A tryptophan, with its broad ring and hydrogen-bonding NH, sits on a helix of the Lactobacillus head-tail connector protein, our target. Our starting design is a 91-residue minibinder. Every structure and outcome here is computed, with each swap's effect inferred from a predicted complex and nothing measured.

Target: MTDSTGVTVDDLRDYLASDAPDEFLQRLIDEAEYDAHHIVGDDIPIERCRQNRDFNQAVRILADYDNASRGAQDSQAHAYPRSFLYRMNQCKWTLRRNADGSE

Starting binder: SFSKEDAVDFYVLMLRNFISVARGRPKKVKKKLKKEVKSDALLYFRSTGGLNPESPDEAFALMEKIGEEYIRKNKPEKLPVIEEFRRVLAQ

Predicted starting complex, target first:
Amino acid sequence: MTDSTGVTVDDLRDYLASDAPDEFLQRLIDEAEYDAHHIVGDDIPIERCRQNRDFNQAVRILADYDNASRGAQDSQAHAYPRSFLYRMNQCKWTLRRNADGSE
Amino acid sequence: SFSKEDAVDFYVLMLRNFISVARGRPKKVKKKLKKEVKSDALLYFRSTGGLNPESPDEAFALMEKIGEEYIRKNKPEKLPVIEEFRRVLAQ
């Protein structure tokens, strides 16, 4: 159980102070991880991403933002919070450094 | 809305991260990593709004223009980051 290190429903529930059902919180996590993983790069395994503290914090930030009901826009542009963008740049390049170092 | 200072801060962050990963790597690897930097620039503009570059190449060029002009005028102590980025690419 502790080997994942990714954001869990309990983790997000505490972060949001939320009463929402587990299924709802899991969906927020899954959608945030999908976006964050794609930004890091599809060639980097999600398991490696989940071990990165900045990645996990970015997932929490995005899940929180989406929980606030503002992310349900019909838009070609997705407005990510600035804190998410900064965290994503940090973790992307950390994760890519490690991947490129292993060849 | 769009903040030029914020865009410059993100630009410097992108350059520092690129430098940290790309220094000393083969040309092929640096070319791949530069494509990722361009994608980061496009994501930034799409997320912050106000300016609408149509491609990663256009986004990065726009961020470079804004970043270099602002840094040269207002934050010349950050010029070495731009110079190092160019040097790492040229190696």
């Amino acid at each position: 159980m502790t080997d994942s290190t990714g954001v869990t429903v309990d983790d997000l529930r505490d972060y949001l102070a939320s009463d929402a059902p587990d299924e709802f919180l899991q969906r927020l996590i899954d959608e945030a991880e999908y976006d964050a993983h794609h930004i890091v790069g599809d060639d980097i395994p999600i398991e490696r991403c989940r071990q990165n503290r900045d990645f996990n914090q970015a997932v929490r930030i995005l899940a929180d933002y989406d929980n606030a009901s503002r992310g349900a826009q019909d838009s070609q542009a997705h407005a990510y919070p600035r804190s998410f963008l900064y965290r994503m740049n940090q973790c992307k390049w950390t994760l890519r450094r490690n991947a490129d170092g292993s060849e | 809305s769009f903040s030029k200072e914020d865009a410059v801060d993100f630009y410097v962050l992108m350059l520092r991260n690129f430098i940290s990963v790309a220094r000393g790597r083969p040309k092929k690897v640096k070319k791949k990593l530069k494509k990722e930097v361009k994608s980061d620039a496009l994501l930034y503009f799409r997320s912050t709004g106000g300016l609408n570059p149509e491609s990663p190449d256009e986004a990065f060029a726009l961020m470079e223009k804004i970043g270099e002009e602002y840094i040269r005028k207002n934050k010349p102590e950050k010029l070495p980051v731009i110079e190092e980025f160019r040097r790492v690419l040229a190696q």

That tryptophan is target W93, and the binder's first two helices meet around it. Each mutant is made from the incumbent, the best design so far, and compared with it. Swaps always refer to the binder.

## Mutant 1

Q: Before I order F10S with V21Y, are they predicted to hurt binding?

A: Yes, badly, and no reliable pose emerges. In helix 1, F10 lies against target L85, Y86 and N89, and V21 against target W93 and R97. Serine gives up a large nonpolar surface, while tyrosine may crowd valine's place. Either could be responsible.

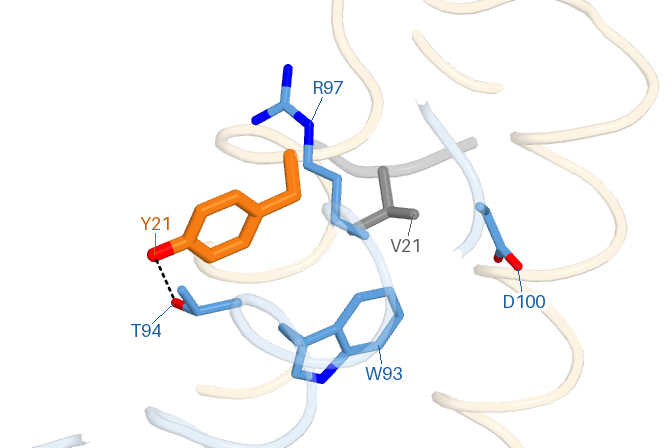
V21Y beside target W93, T94, R97 and D100, with the old side chain gray, the new one orange and target residues blue. Here and below, any dashes link polar atoms that lie close in one sampled model; the text follows the consensus of the predictions, so the two can differ.

## Mutant 2

Q: I need to match the incumbent. Do F18N, K32F and S47A clear that bar?

A: No, the prediction falls far short, with no trustworthy placement. Binder F18 rests on target W93, and S47 on target Y80 and L85. Removing K32's positive charge near target R96 looks harmless, so lost packing may be the cost, though no swap is isolated.

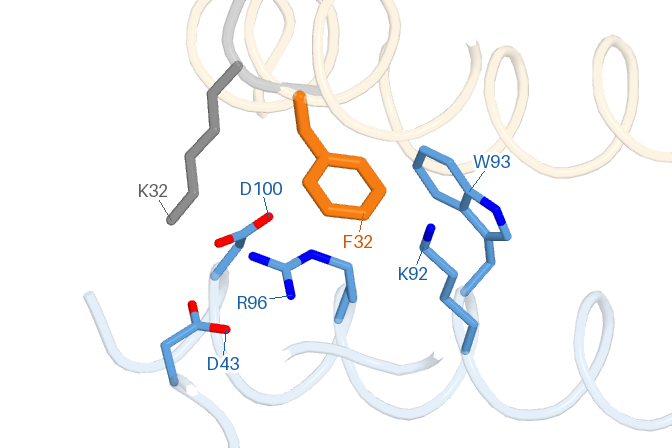
K32F, laid onto the earlier pose, near target K92, W93 and R96.

## Mutant 3

Q: Do D6E and D40E strengthen the predicted hold?

A: No, it becomes far weaker and the pose uncertain. Binder D6 forms a salt bridge with target R82. D40, in helix 2, forms one with target K92 and hydrogen-bonds to target N89 and W93. Both swaps keep the charge, which suggests that reach matters at one site at least.

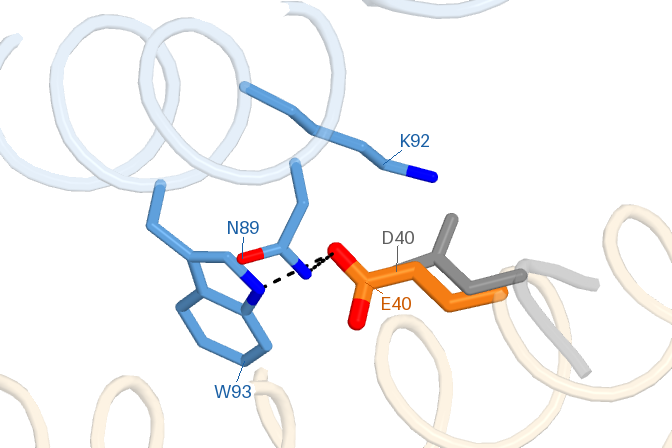
D40E beside target N89, K92 and W93.

## Mutant 4

Q: Would ordering S20T with L33F cost me predicted binding?

A: Yes, a great deal, and the model cannot settle on a pose. Binder S20 only grazes target R97, whereas L33 nestles against target W93. A rigid ring may fit there less well than leucine, but threonine could also contribute.

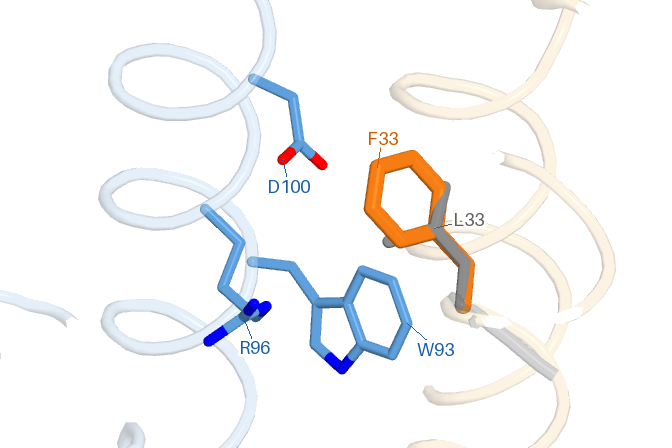
L33F, laid onto the earlier pose, near target W93, R96 and D100.

## Mutant 5

Q: Is N17L with R25M at least as good as the incumbent?

A: No, it is predicted to be worse, and it docks differently. Binder N17 hydrogen-bonds to target N89 and touches W93, while loop residue R25 bonds to the backbone of target D100. Neither new side chain can make those bonds. L17 ends up against target I39 and Y80, and M25 finds no lasting partner.

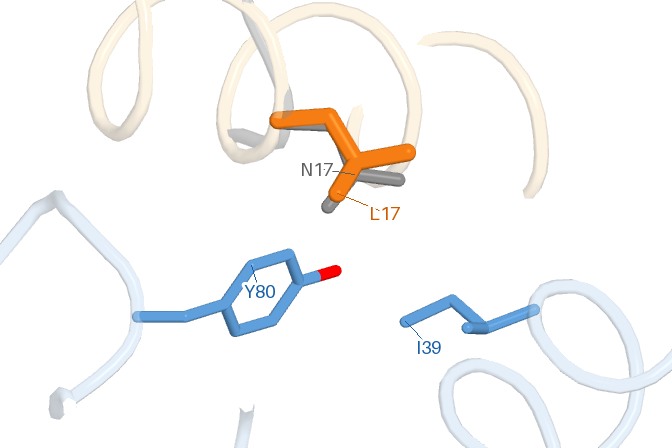
N17L near target I39 and Y80, with the old binder laid onto the new pose.

## Mutant 6

Q: Do N17D, K32F and E36Q tighten the modelled grip?

A: No, it weakens sharply, leaving no dependable pose. E36Q removes a salt bridge to target K92, N17D replaces a hydrogen-bond donor with a charge beside target W93, and K32F adds a ring near target R96. Their effects cannot be separated.

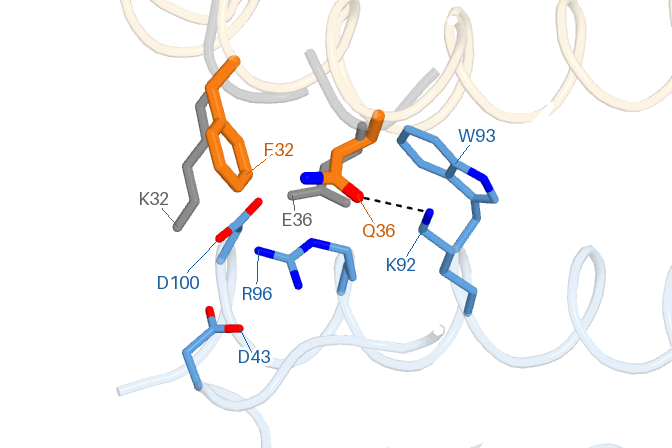
E36Q and K32F near target K92, W93 and R96.

## Mutant 7

Q: Before D6E and R25K go on the order sheet, are they expected to hurt?

A: No, they help in the prediction, and this mutant becomes the incumbent. Binder E6 keeps the salt bridge to target R82 but drops the hydrogen bonds to Y86, and K25 lets go of target D100. Elsewhere, binder Y44 gains contact with target L85, and S47 with target A79, which may compensate. Since D6E is tolerated here, D40E becomes the likelier problem in mutant 3.

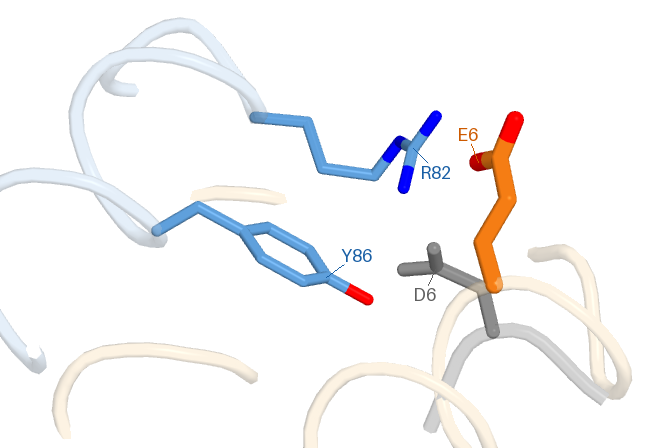
D6E beside target R82 and Y86.

## Mutant 8

Q: Do V37L and F45I measure up to the incumbent?

A: Yes, they surpass it in the model, and both carry forward. In helix 2, V37 packs against target W93, yet L37 only brushes it, and binder position 45 has no lasting target contact either way. The contacts do not explain the gain.

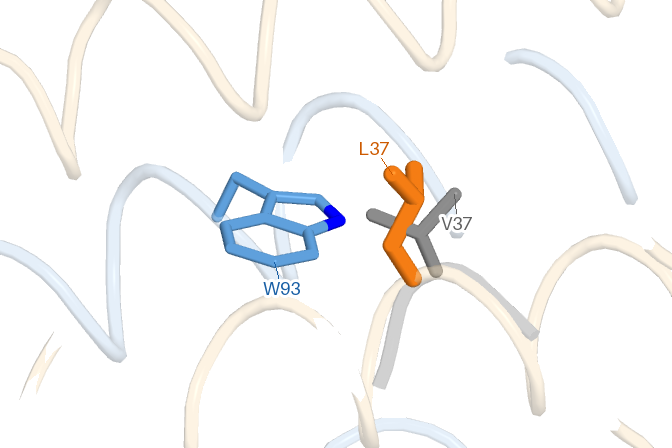
V37L beside target W93.

## Mutant 9

Q: Does F18M with L33S strengthen predicted binding?

A: No, it gets far weaker, with no credible pose. Binder F18 and L33 cover target W93 from different helices. Trading a ring for a flexible chain and a leucine for a small polar group plausibly strips away that cover.

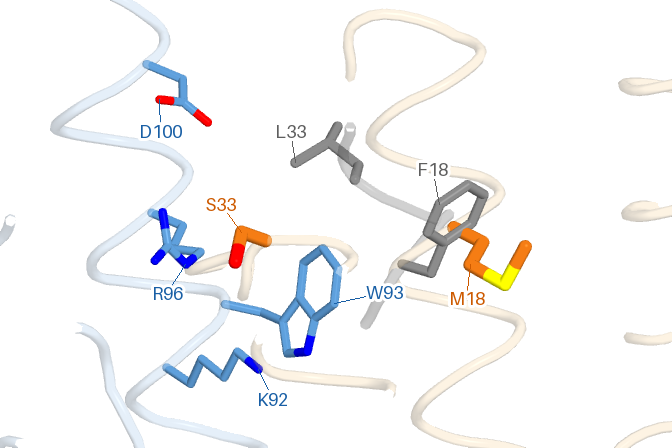
L33S and F18M, laid onto the earlier pose, near target K92, W93 and R96.

## Mutant 10

Q: If I order V8A with E54K, does predicted binding suffer?

A: No, the pair is essentially neutral, and the incumbent stays. Neither binder position, one in helix 1 and one in a loop, holds onto the target before or after, which may be why even a charge reversal matters little.

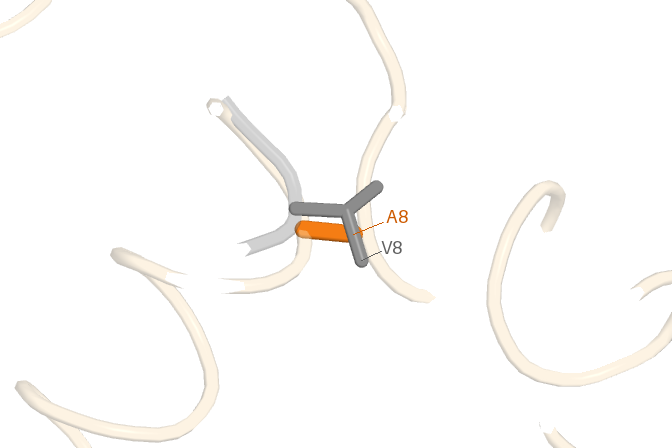
V8A, with no target residue close enough to draw.

## Mutant 11

Q: Can L33Y with L43I meet the incumbent's standard?

A: No, it is predicted to fall far below. Binder Y33 keeps target W93, reaches R96 and hydrogen-bonds to D100. But where L43 touches target I39, Y80 and L85, the differently branched I43 keeps only Y80. Binder F18 also loses target W93, and L13 loses target N89. The new bond apparently cannot repay the lost packing.

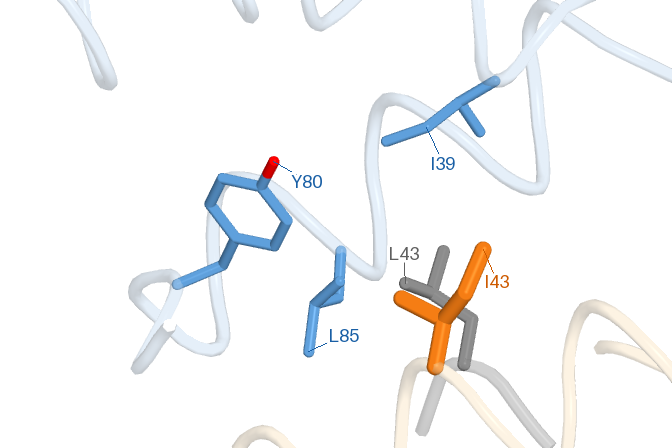
L43I beside target I39, Y80 and L85.

## Mutant 12

Q: Do E36L and D40W give a firmer computed hold?

A: No, a far weaker one, without a reliable pose. These neighbours on binder helix 2 both form salt bridges with target K92. The swaps remove both charges and put a bulky ring where D40 hydrogen-bonds to target N89 and W93, probably a poor trade.

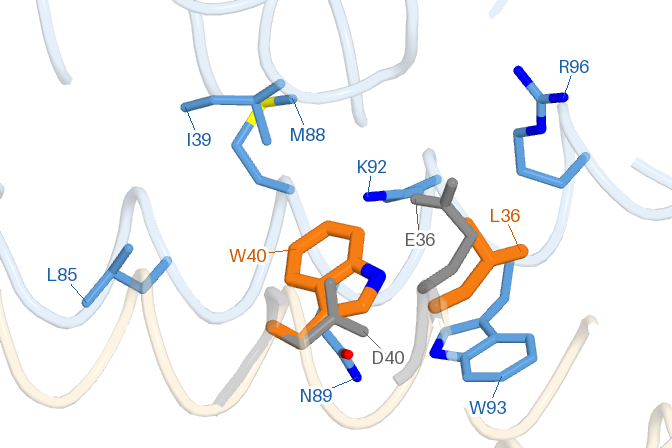
D40W and E36L near target N89, K92, W93 and R96.

## Mutant 13

Q: Before I order M14N with E36D, should I expect weaker binding?

A: Yes, much weaker in the model, which finds no convincing pose. Binder E36 lies along target K92, W93 and R96, and the shorter aspartate may not span them. M14 scarcely meets target N89, though making it polar could disturb the binder's own packing.

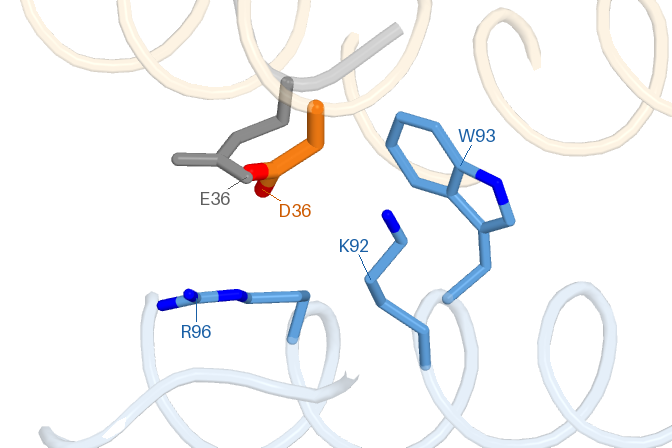
E36D beside target K92, W93 and R96.

## Mutant 14

Q: I want nothing below the incumbent. Do E6D, L43M and S47L qualify?

A: No, the prediction is far worse and the placement unclear. E6D restores an aspartate that already paired with target R82, so suspicion leans toward helix 2. There, methionine reshapes the contact with target I39, Y80 and L85, and leucine may crowd S47's spot against target Y80.

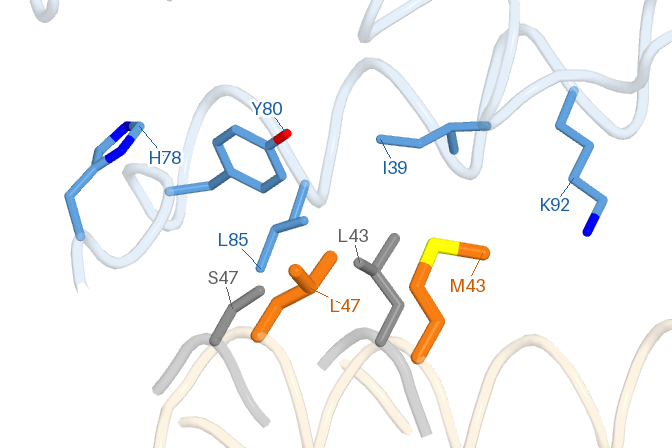
S47L and L43M near target I39, Y80 and L85.

## Mutant 15

Q: Do N17V and D40V reinforce the predicted interface?

A: No, it weakens greatly, and no pose is trustworthy. Binder N17 now hydrogen-bonds to target N89 and Q90, and D40 to target N89 and W93. Valine's side chain can neither make these bonds nor pair with target K92, so this stretch seems to need polar partners.

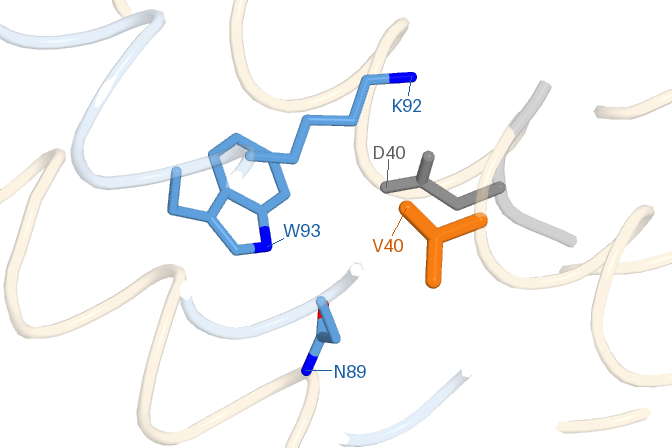
D40V beside target N89, K92 and W93.

## Mutant 16

Q: Would K32M, S39K and A61E on the order sheet harm predicted binding?

A: No, they improve it, and all three join the incumbent. Binder positions 32 and 61 have no lasting target contact before or after, and the new K39 just skims target K92. The contacts leave this gain unexplained.

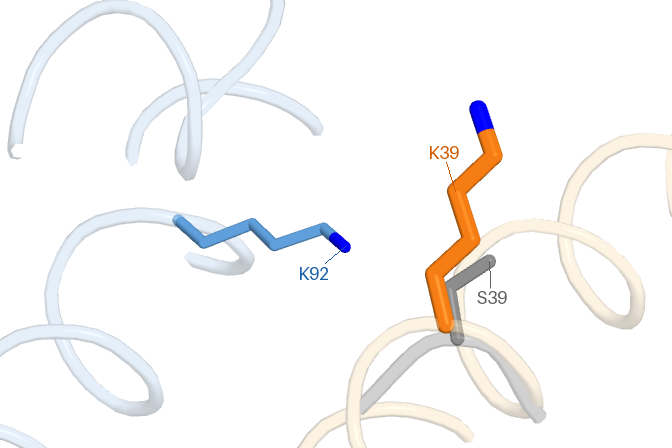
S39K near target K92.

## Mutant 17

Q: Does E6D with S47R reach the incumbent's level?

A: No, it is predicted to fall far short, with no dependable pose. Binder E6 pairs with target R82, as aspartate once did. S47 tucks against target Y80 and L85, where a long, charged arginine seems the likelier misfit, although it is not tested alone.

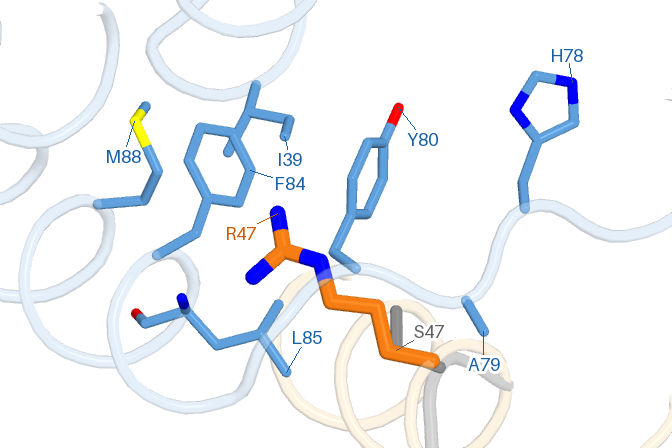
S47R, laid onto the earlier pose, near target A79, Y80 and L85.

## Mutant 18

Q: Do N52D, P53V and K78E strengthen the modelled hold?

A: No, it stays roughly where it was, so they are not kept. These binder positions, two in a loop and one in helix 4, engage no target residue steadily in either design.

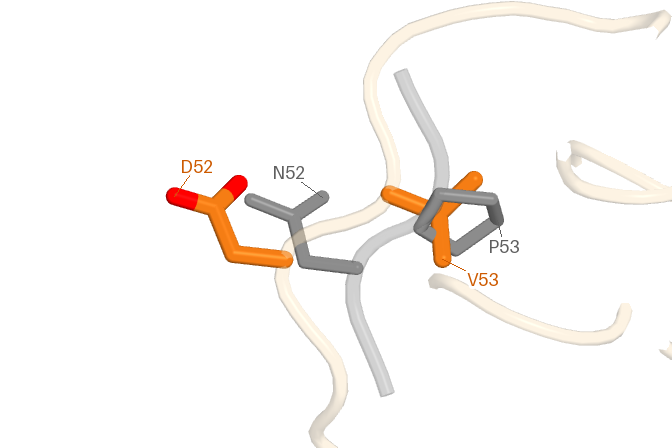
N52D and P53V, with no target residue close enough to draw.

## Mutant 19

Q: Before I order T48S with G50I, do they hurt predicted binding?

A: No, they are about neutral, and the incumbent remains. Neither position, at the end of binder helix 2 and in the following loop, holds the target. Other contacts shift to little effect: binder F2 meets target R82, E6 bonds to target Y86, and S47 gains a bond to target Y80's backbone while losing L85.

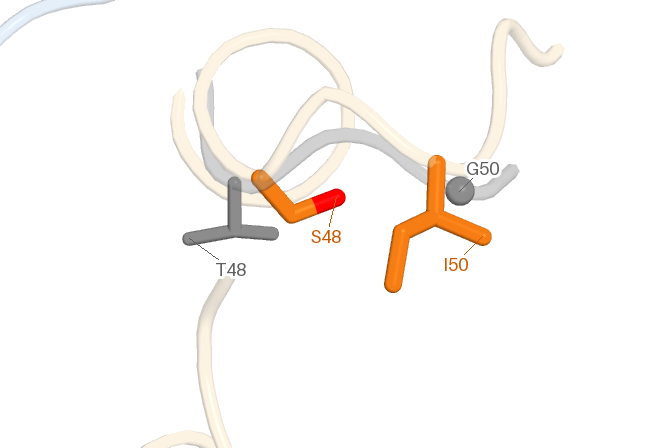
T48S and G50I, with no target residue close enough to draw.

## What the target wants

The best design is mutant 16, carrying D6E, R25K, K32M, V37L, S39K, F45I and A61E. It is predicted to bind far better than the start, with a confidently modelled interface.

Final binder: SFSKEEAVDFYVLMLRNFISVARGKPKKVKKMLKKELKKDALLYIRSTGGLNPESPDEAFELMEKIGEEYIRKNKPEKLPVIEEFRRVLAQ

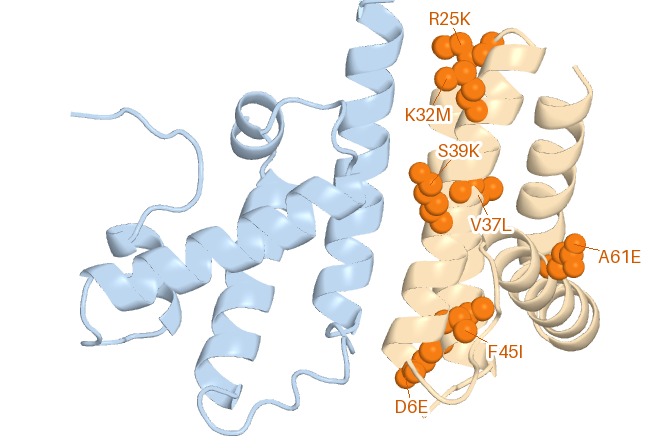
The final complex, with the target pale blue, the binder pale orange and side chains that differ from the start as orange spheres.

Because every mutant combines swaps, preferences at single positions remain inferences. The predictions favor nonpolar cover for target W93, supplied by binder F18, V21, L33 and L37. Beside it they favor polar partners: binder N17 for target N89 and Q90, and the acids E36 and D40 for target K92, each at its original length.

Farther along, they favor binder F10 and L13 against target Y86 and N89, and an acid at position 6 for target R82, with glutamate in the best design. Binder L43, Y44 and a small S47 meet the patch formed by target I39, Y80 and L85.

The predictions argue against nonpolar replacements at binder 17 and 40, resizing the acids at 36 and 40, rings or serine at 33, and bulk at 47. Every improvement leaves those positions intact and changes residues at the edge of the interface or away from it.